Researcher: The target is YtfP, a gamma-glutamylcyclotransferase family protein from Escherichia coli.

Target sequence: MRIFVYGSLRHKQGNSHWMTNAQLLGDFSIDNYQLYSLGHYPGAVPGNGTVHGEVYRIDNATLAELDALRTRGGEYARQLIQTPYGSAWMYVYQRPVDGLKLIESGDWLDRDK

Starting minibinder: MSEEEKKEFFREMKERIRELRNTLASAPGDPELQKVAKELKEVEKDAENPAKIPKIIAALDRIAKELRGEPLQQLQAHRMKKAYEKFAEEQ

Co-folded model of the target and the binder:
């Protein structure tokens, strides 16, 4: 299975055989999403923009645990997207973004411009 | 658990905490991740002390919430918490 991530730790994912066993596949930018600041972390929502991130291969058990951890309480939901590396799961922010800062570049690493 | 198995558990947990701290420290342009790395340094100091396990569990729970922007690292912190919980439950 694959996931798309768009936070601060792109290319910085340590390989831990105990933790995630995630393998970087490459960079990807997805269209038709906009990136917002939720304060200390990002949220991507459908919209007229682009979000820059990375795709990782993970095992099915890791994906299931991530999904349970991240979708509890309804803040994020997973969405299947297509990438050059195959289909991947993206965690899409589910709550209103009214009044939050739009990250116009679509790149969380540039959020302070 | 034998005493040797307990010592290996604590050694392994300390190593895993250090690895996560190093990963977060590698993003110097993210002050929130630098703050979490500093919190993990305190957890790392306590990592092999059984008397500190409740404090460690609480810290890892908070750290996982602080890592919402980093799914893979959030999972790492969550798994560390669960490992300490399982250890404490078995004692």
């Amino acid at each position: 299975m694959r996931i798309f991530v768009y936070g601060s730790l792109r290319h910085k994912q340590g390989n831990s055989h105990w933790m995630t066993n995630a393998q970087l596949l490459g960079d990807f930018s997805i269209d038709n999403y906009q990136l917002y600041s939720l304060g200390h972390y990002p949220g991507a929502v459908p919209g007229n923009g682009t979000v820059h991130g990375e795709v990782y291969r993970i095992d099915n058990a890791t994906l299931a645990e991530l999904d349970a951890l991240r979708t509890r309480g309804g803040e994020y939901a997973r969405q299947l997207i297509q990438t050059p590396y195959g289909s991947a799961w993206m965690y899409v922010y589910q709550r209103p973004v009214d009044g939050l800062k739009l990250i116009e570049s679509g790149d969380w690493l540039d959020r302070d411009k | 658990m034998s005493e040797e198995e307990k010592k290996e558990f604590f050694r392994e947990m300390k190593e895993r905490i250090r690895e996560l701290r190093n990963t977060l420290a590698s993003a110097p342009g993210d002050p929130e991740l630098q703050k979490v790395a500093k919190e993990l340094k305190e957890v790392e100091k306590d990592a092999e002390n059984p008397a500190k396990i409740p404090k460690i569990i609480a810290a890892l729970d908070r750290i996982a919430k602080e890592l919402r922007g980093e799914p893979l690292q959030q999972l790492q912190a969550h798994r560390m918490k669960k490992a300490y919980e399982k250890f404490a439950e078995e004692q």

Modeller: None of these binders has been made or assayed; structures and binding effects alike are predictions.

Researcher: Before I order p.Glu70Asp, does that swap hurt binding?

Modeller: No, it is predicted to be essentially neutral. Either acid in this binder loop sits against target Gly7, Ser8 and Leu9 and hydrogen-bonds to the backbone of the latter two, so the shorter side chain still reaches. The starting design remains our reference.

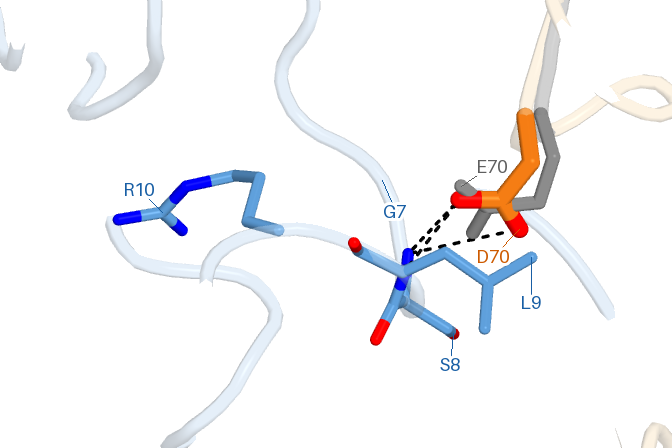
The p.Glu70Asp swap by target Gly7 through Arg10, with the old side chain gray, the new one orange and target residues blue. Each close-up shows one of several predicted models, with close polar atoms joined by dashes; the text goes by what most predictions agree on, which may be fewer bonds.

Researcher: How would p.Thr23Val + p.Ala64Ile + p.Gln73Tyr change engagement with the target?

Modeller: Predicted engagement is about unchanged, so the reference stays. Binder position 23 moves from target Leu9 to Asn15, and the new Ile64 only grazes target Leu69. Binder Tyr73 hydrogen-bonds to target Ser16 where glutamine bonds to Gln13. These look like roughly even trades.

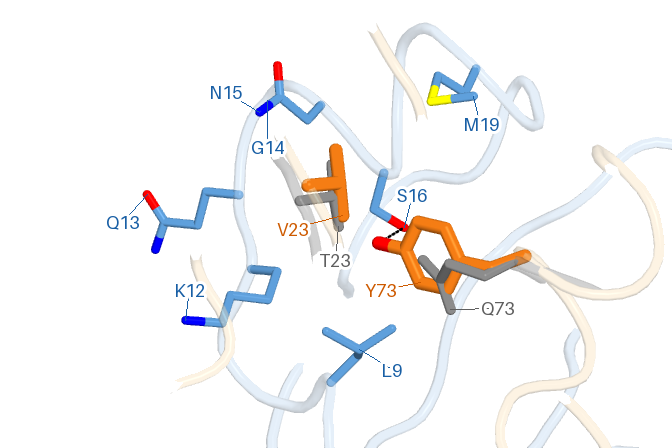
The p.Gln73Tyr and p.Thr23Val swaps, with target Leu9, Gln13, Asn15 and Ser16.

Researcher: Can you tell me how binding shifts, if at all, with p.Glu32His?

Modeller: It shifts upward in the prediction, and this mutant becomes the reference. In the binder's second helix, histidine keeps glutamate's contact with target His40 but gives up its hydrogen bond. A ring may suit that neighbour better than an acid, though the contacts alone don't explain the gain.

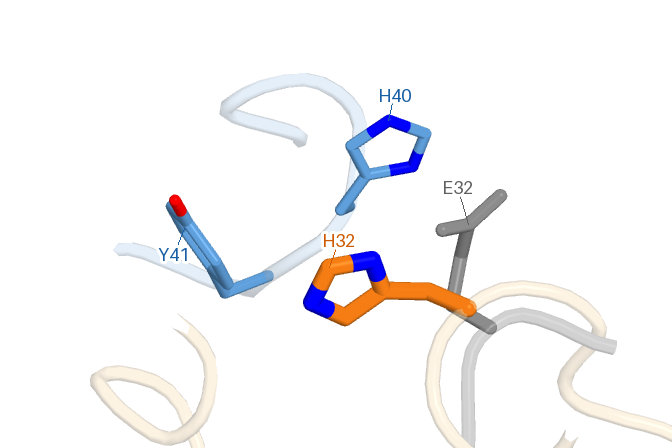
The p.Glu32His swap beside target His40 and Tyr41.

Researcher: Would p.Ala64Ser + p.Glu70Asp + p.Gln73Pro tighten or loosen the grip?

Modeller: Tighten it slightly, as modelled, and all three swaps carry forward. Binder Ser64 brushes target Leu69, and binder Asp70 keeps the backbone hydrogen bonds. The new Pro73 stays against target Leu9 but loses the bond to target Gln13. Proline may steady the start of the binder's fourth helix, but no single swap can take the credit.

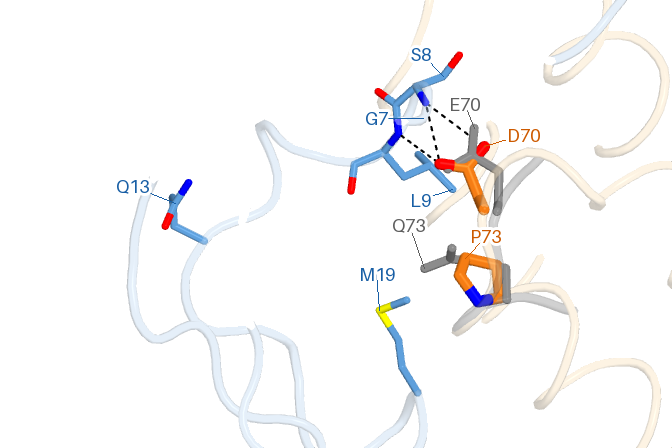
The p.Glu70Asp and p.Gln73Pro swaps, with target Gly7, Ser8, Leu9 and Gln13.

Researcher: In which direction does p.Ser26Thr + p.Ala27His + p.Arg68Glu push binding?

Modeller: Downward, by prediction, so the reference holds. Reversing the charge at binder loop position 68 removes a salt bridge to target Glu75 and a hydrogen bond to target Tyr41. Putting an acid near another acid is a plausible cause, though it isn't isolated: binder His27 also settles against target Leu9, while binder Thr26 has no lasting contact.

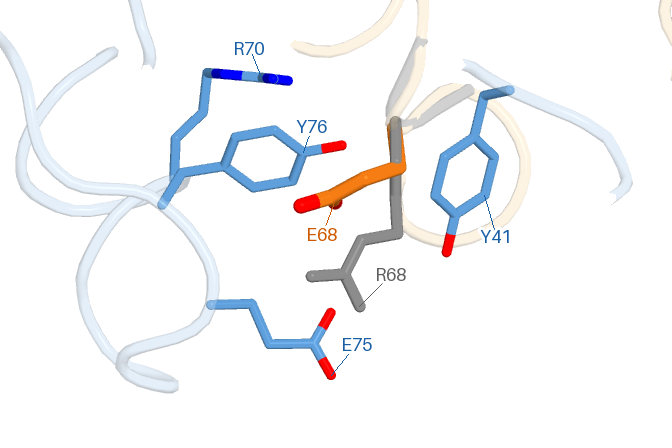
The p.Arg68Glu swap among target Tyr41, Arg70, Glu75 and Tyr76.

Researcher: Does p.Arg16His + p.Glu19Met + p.His32Phe weaken or strengthen binding?

Modeller: Neither; predicted binding is steady, and the swaps are dropped. His16 and Met19 in the binder's first helix both meet the target's own Met19, with the binder methionine leaving target Trp18. Binder Phe32 rests on target His40 as histidine does, consistent with another ring serving there.

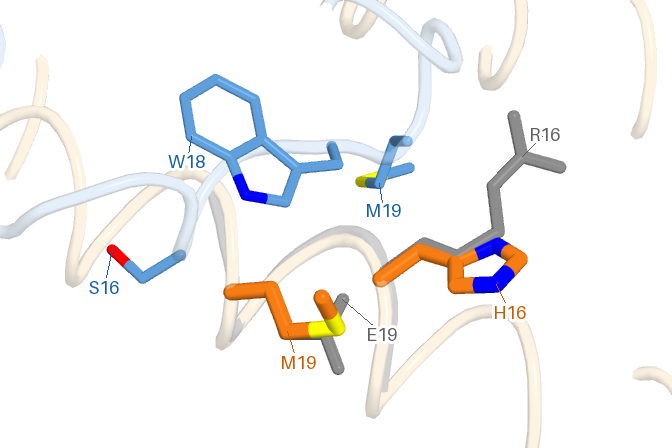
The p.Glu19Met and p.Arg16His swaps, with target Ser16, Trp18 and Met19.

Researcher: Before p.Leu20Tyr + p.Leu24Ile + p.Gly69Asn goes on the order sheet, does it hurt binding?

Modeller: Yes, predicted binding suffers badly, and the reference stays. Binder Tyr20 reaches target Trp18, and binder Ile24 still only skims target Leu9. The new Asn69 hydrogen-bonds to target Tyr76 and the Pro42 backbone, but neighbouring binder Arg68 loses its packing against target Tyr41. The loop may need glycine's small size or backbone freedom, although the other swaps could contribute.

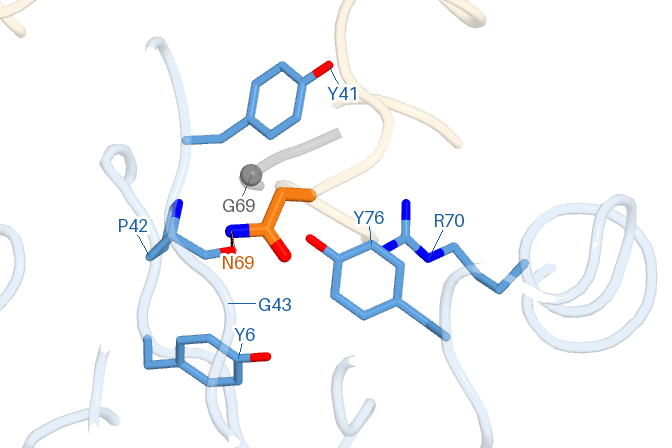
The p.Gly69Asn swap among target Tyr41, Pro42 and Tyr76.

Researcher: How would p.Asp70Glu change engagement now?

Modeller: It weakens predicted engagement, so the binder keeps Asp70. Glutamate makes the same contacts with target Gly7, Ser8 and Leu9, which leaves the loss unexplained. Since the two acids are about equal in the starting design, the preference probably depends on the surrounding binder residues.

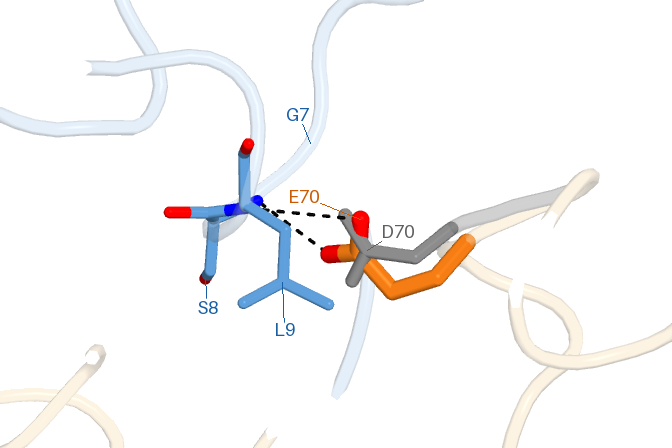
The p.Asp70Glu swap against target Gly7, Ser8 and Leu9.

Researcher: How does binding shift, if at all, with p.Thr23Gln + p.Gln76Met + p.Arg79His?

Modeller: The computed shift is downward, and nothing is kept. In the binder's fourth helix, Arg79 forms a salt bridge with target Glu65 and a hydrogen bond with target Thr62. The shorter, mostly neutral histidine reaches only the glutamate, through a hydrogen bond, which may explain part of the loss. Binder Met76 adds contact with target Ser16, while binder Gln23 makes only glancing contacts.

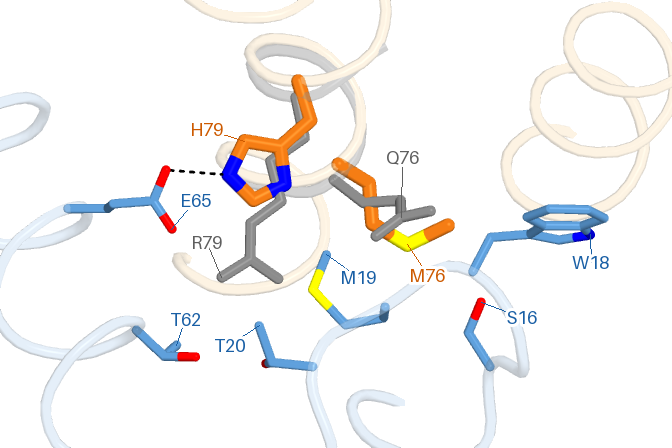
The p.Gln76Met and p.Arg79His swaps, with target Ser16, Met19, Thr62 and Glu65.

Researcher: Would p.Glu19Ser + p.His32Thr + p.Gln76Tyr tighten or loosen the grip?

Modeller: Likely neither, according to the prediction, so the reference stands. Binder Ser19 leaves target Trp18 to bond with His17, while binder Tyr76 moves from target Met19 onto Trp18. Binder Thr32 touches target His40 and hydrogen-bonds to its backbone, so a ring at 32 seems dispensable in this combination.

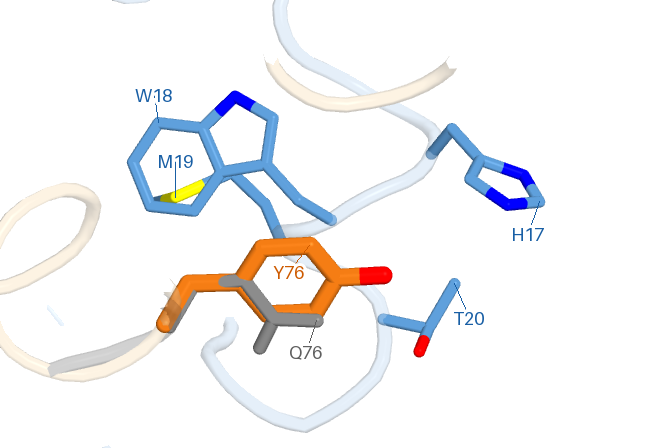
The p.Gln76Tyr swap near target His17, Trp18, Met19 and Thr20.

Researcher: Which way does p.Thr23Ile + p.Gly29Asp + p.Asp70Glu push binding?

Modeller: Sharply downward in the prediction, and the mutant is discarded. The binder cannot be placed reliably on the target, so there are no trustworthy contacts to interpret. Glutamate at 70 is already unfavorable in this reference, and replacing the binder's loop Gly29, which lies near target Arg111, might add strain.

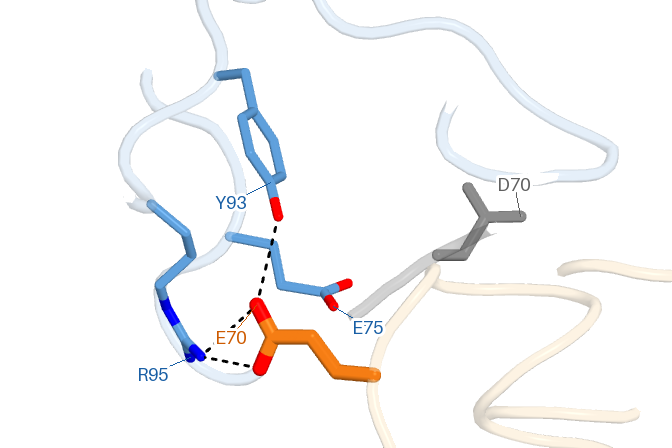
The p.Asp70Glu swap, with the old binder laid onto the new pose and target Glu75, Tyr93 and Arg95 drawn.

Researcher: Does p.Lys14Arg + p.Thr23Ile + p.Leu24Val weaken or strengthen binding?

Modeller: It strengthens predicted binding slightly, making this the new reference. All three sit in the binder's first helix. Ile23 lies against target Gln13 instead of Leu9, Val24 remains at the fringe of target Leu9, and position 14 has no stable partner before or after. The helix may fit a little better, but the gain belongs to the set.

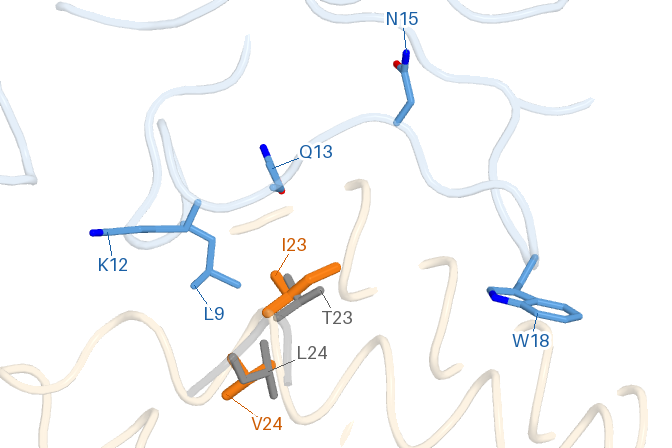
The p.Thr23Ile and p.Leu24Val swaps, with target Leu9, Lys12 and Gln13.

Researcher: Before I order p.Gln76Arg, does it hurt binding?

Modeller: Yes, binding is expected to suffer, so the binder keeps Gln76. Glutamine rests against target Met19, whereas arginine turns to target His17 and Trp18, hydrogen-bonding to the histidine. Binder Glu19 also loses target Ser16 and Trp18. The new bonds apparently don't repay the contacts given up.

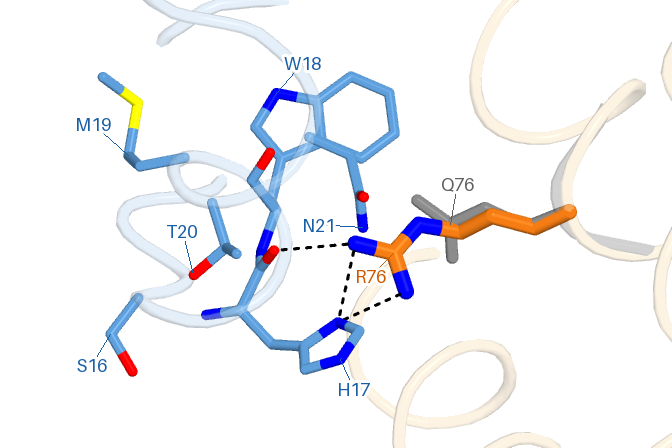
The p.Gln76Arg swap near target His17, Trp18 and Met19.

Researcher: How would p.Glu4Ala + p.Glu8Arg + p.Glu85Gln change engagement?

Modeller: It leaves modelled engagement about the same, and the reference stays. None of these binder positions holds a contact with the target, before or after. Removing their negative charges seems to matter little, even though a salt bridge appears between binder Lys82 and target Glu65.

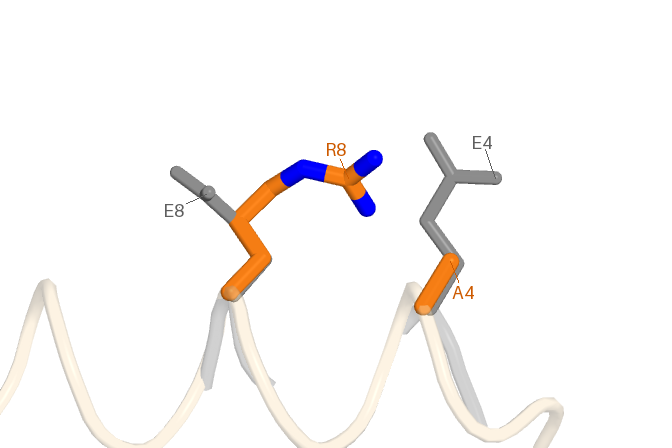
The p.Glu4Ala and p.Glu8Arg swaps, with no target residue close enough to draw.

Researcher: Can you tell me whether binding shifts with p.Val24Leu + p.His32Tyr + p.Asp70Glu?

Modeller: Predicted binding hardly shifts, so these swaps aren't adopted. Binder Tyr32 retains the contact with target His40, and binder Leu24 just brushes target Leu9. Binder Glu70 bonds to the backbone of target Ser8 but no longer Leu9. The lack of a penalty again suggests that the choice of acid depends on context.

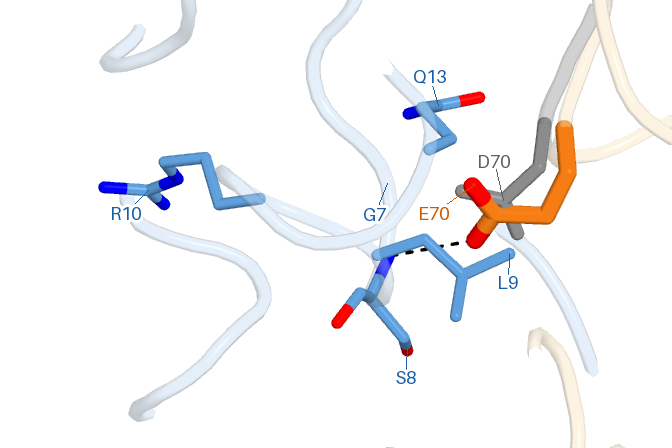
The p.Asp70Glu swap, with target Gly7 through Arg10 and Gln13.

Researcher: Would p.Ser26Trp + p.Pro73Lys + p.Leu75Ile tighten or loosen the grip?

Modeller: Loosen it greatly, as modelled, and the reference holds. Binder Trp26 and Lys73 both press against target Lys12, the new lysine bonding to its backbone, and binder Ile75 adds target Thr62. Meanwhile binder Asp70 loses target Gly7. Crowding, neighbouring positive charges or a beta-branched residue in the helix could each be responsible.

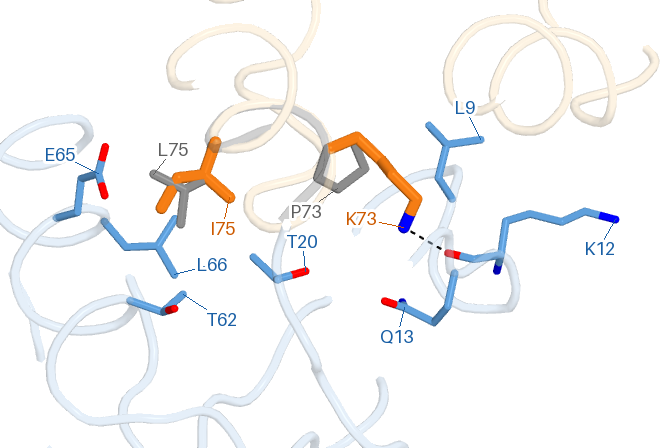
The p.Leu75Ile and p.Pro73Lys swaps, with target Leu9, Lys12, Thr62, Glu65 and Leu66.

Researcher: In which direction does p.His78Phe push binding?

Modeller: Nowhere much in the prediction, so the binder keeps His78. Either ring lies against target Leu69 from the binder's fourth helix. That suggests histidine already covers the leucine adequately, and a more hydrophobic ring adds little.

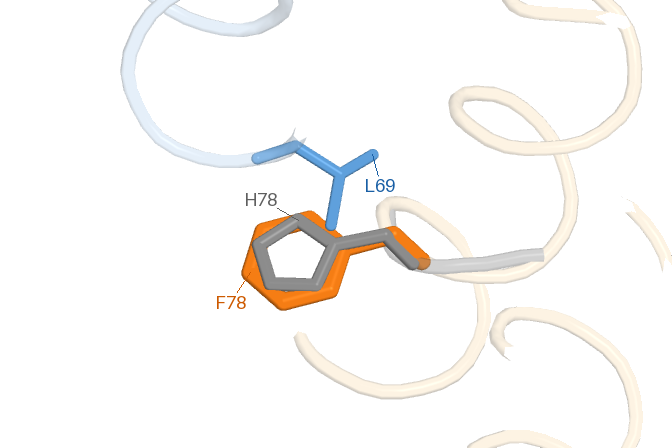
The p.His78Phe swap beside target Leu69.

Researcher: Does p.Glu19Asp + p.Ser26Lys + p.Gln76Tyr weaken or strengthen binding?

Modeller: Neither; computed binding is steady, and the reference is unchanged. Binder Asp19 keeps target Trp18 but loses the bond to Ser16, and binder Lys26 meets target Lys12. Binder Tyr76 spans target Trp18 and Met19, so this largely nonpolar patch again seems to tolerate an uncharged ring.

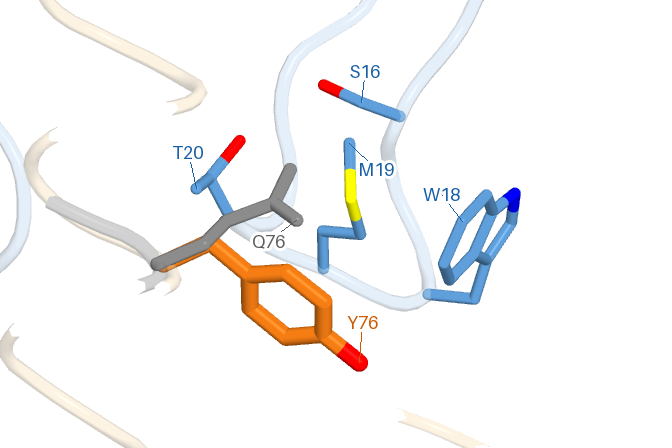
The p.Gln76Tyr swap, with target Ser16, Trp18, Met19 and Thr20.

Researcher: Before I put p.Leu75Tyr on the order sheet, does it hurt binding?

Modeller: Yes, predicted binding falls, and leucine stays. Binder Leu75 fits against Glu65 and Leu66 on a target helix. Tyrosine also reaches target Thr62 and hydrogen-bonds to Glu65, but binder Arg79 loses its bond to that threonine and binder Gln76 loses target Met19. The larger ring probably displaces its neighbours.

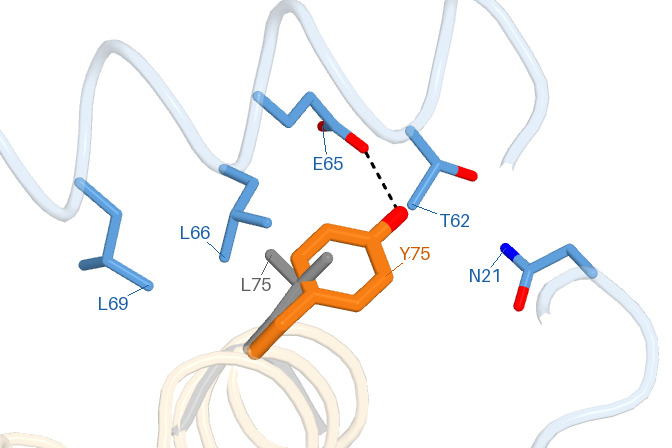
The p.Leu75Tyr swap among target Thr62, Glu65, Leu66 and Leu69.

Researcher: Which design comes out best overall?

Modeller: The one carrying p.Lys14Arg + p.Thr23Ile + p.Leu24Val + p.Glu32His + p.Ala64Ser + p.Glu70Asp + p.Gln73Pro. It is predicted to bind far better than the start, with moderate confidence in the modelled interface.

Its sequence: MSEEEKKEFFREMRERIRELRNIVASAPGDPHLQKVAKELKEVEKDAENPAKIPKIIAALDRISKELRGDPLPQLQAHRMKKAYEKFAEEQ

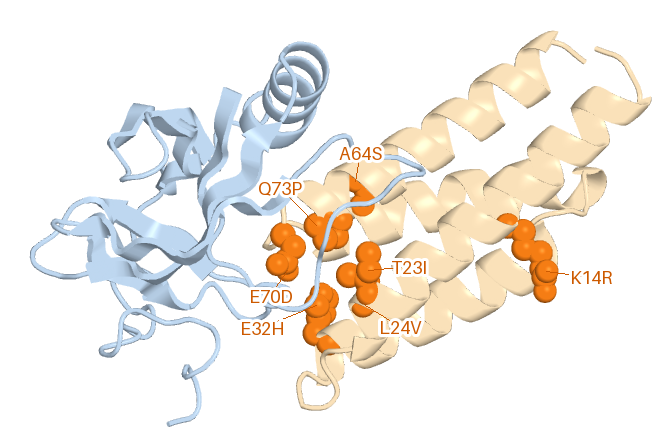
The whole final complex, with the target pale blue, the binder pale orange and side chains that differ from the start as orange spheres.

Researcher: What does this target want from a binder?

Modeller: The predictions favor an interface built on the binder's fourth helix and the loop before it. In that loop they favor positive Arg68 facing target Glu75, small Gly69, and an acid at 70 bonding to the backbone of target Ser8 and Leu9, with aspartate the safer choice. Along the helix they favor Pro73 by target Leu9, modestly sized Leu75 against target Leu66, an uncharged residue at 76 near target Met19, a ring at 78 over target Leu69, and Arg79 paired with target Glu65. Support for binder positions 68, 69, 73 and 79 comes only from combined swaps.

Elsewhere, binder His32 against target His40 is the one isolated gain, and binder Ile23 by target Gln13 belongs to a slightly favorable set. Several other binder residues contribute to the modelled interface but are never varied: nonpolar Leu33, Pro71 and Leu72 for packing, Gln74 bonding to target Arg70, and Asp30 pairing with target Arg111.

The predictions disfavor tyrosine at binder position 75 and arginine at 76. Less certainly, they argue against replacing the binder's loop glycines at 29 and 69, removing its salt-bridging arginines, or crowding target Lys12. An added hydrogen bond often comes with no predicted gain when existing contacts are lost alongside it.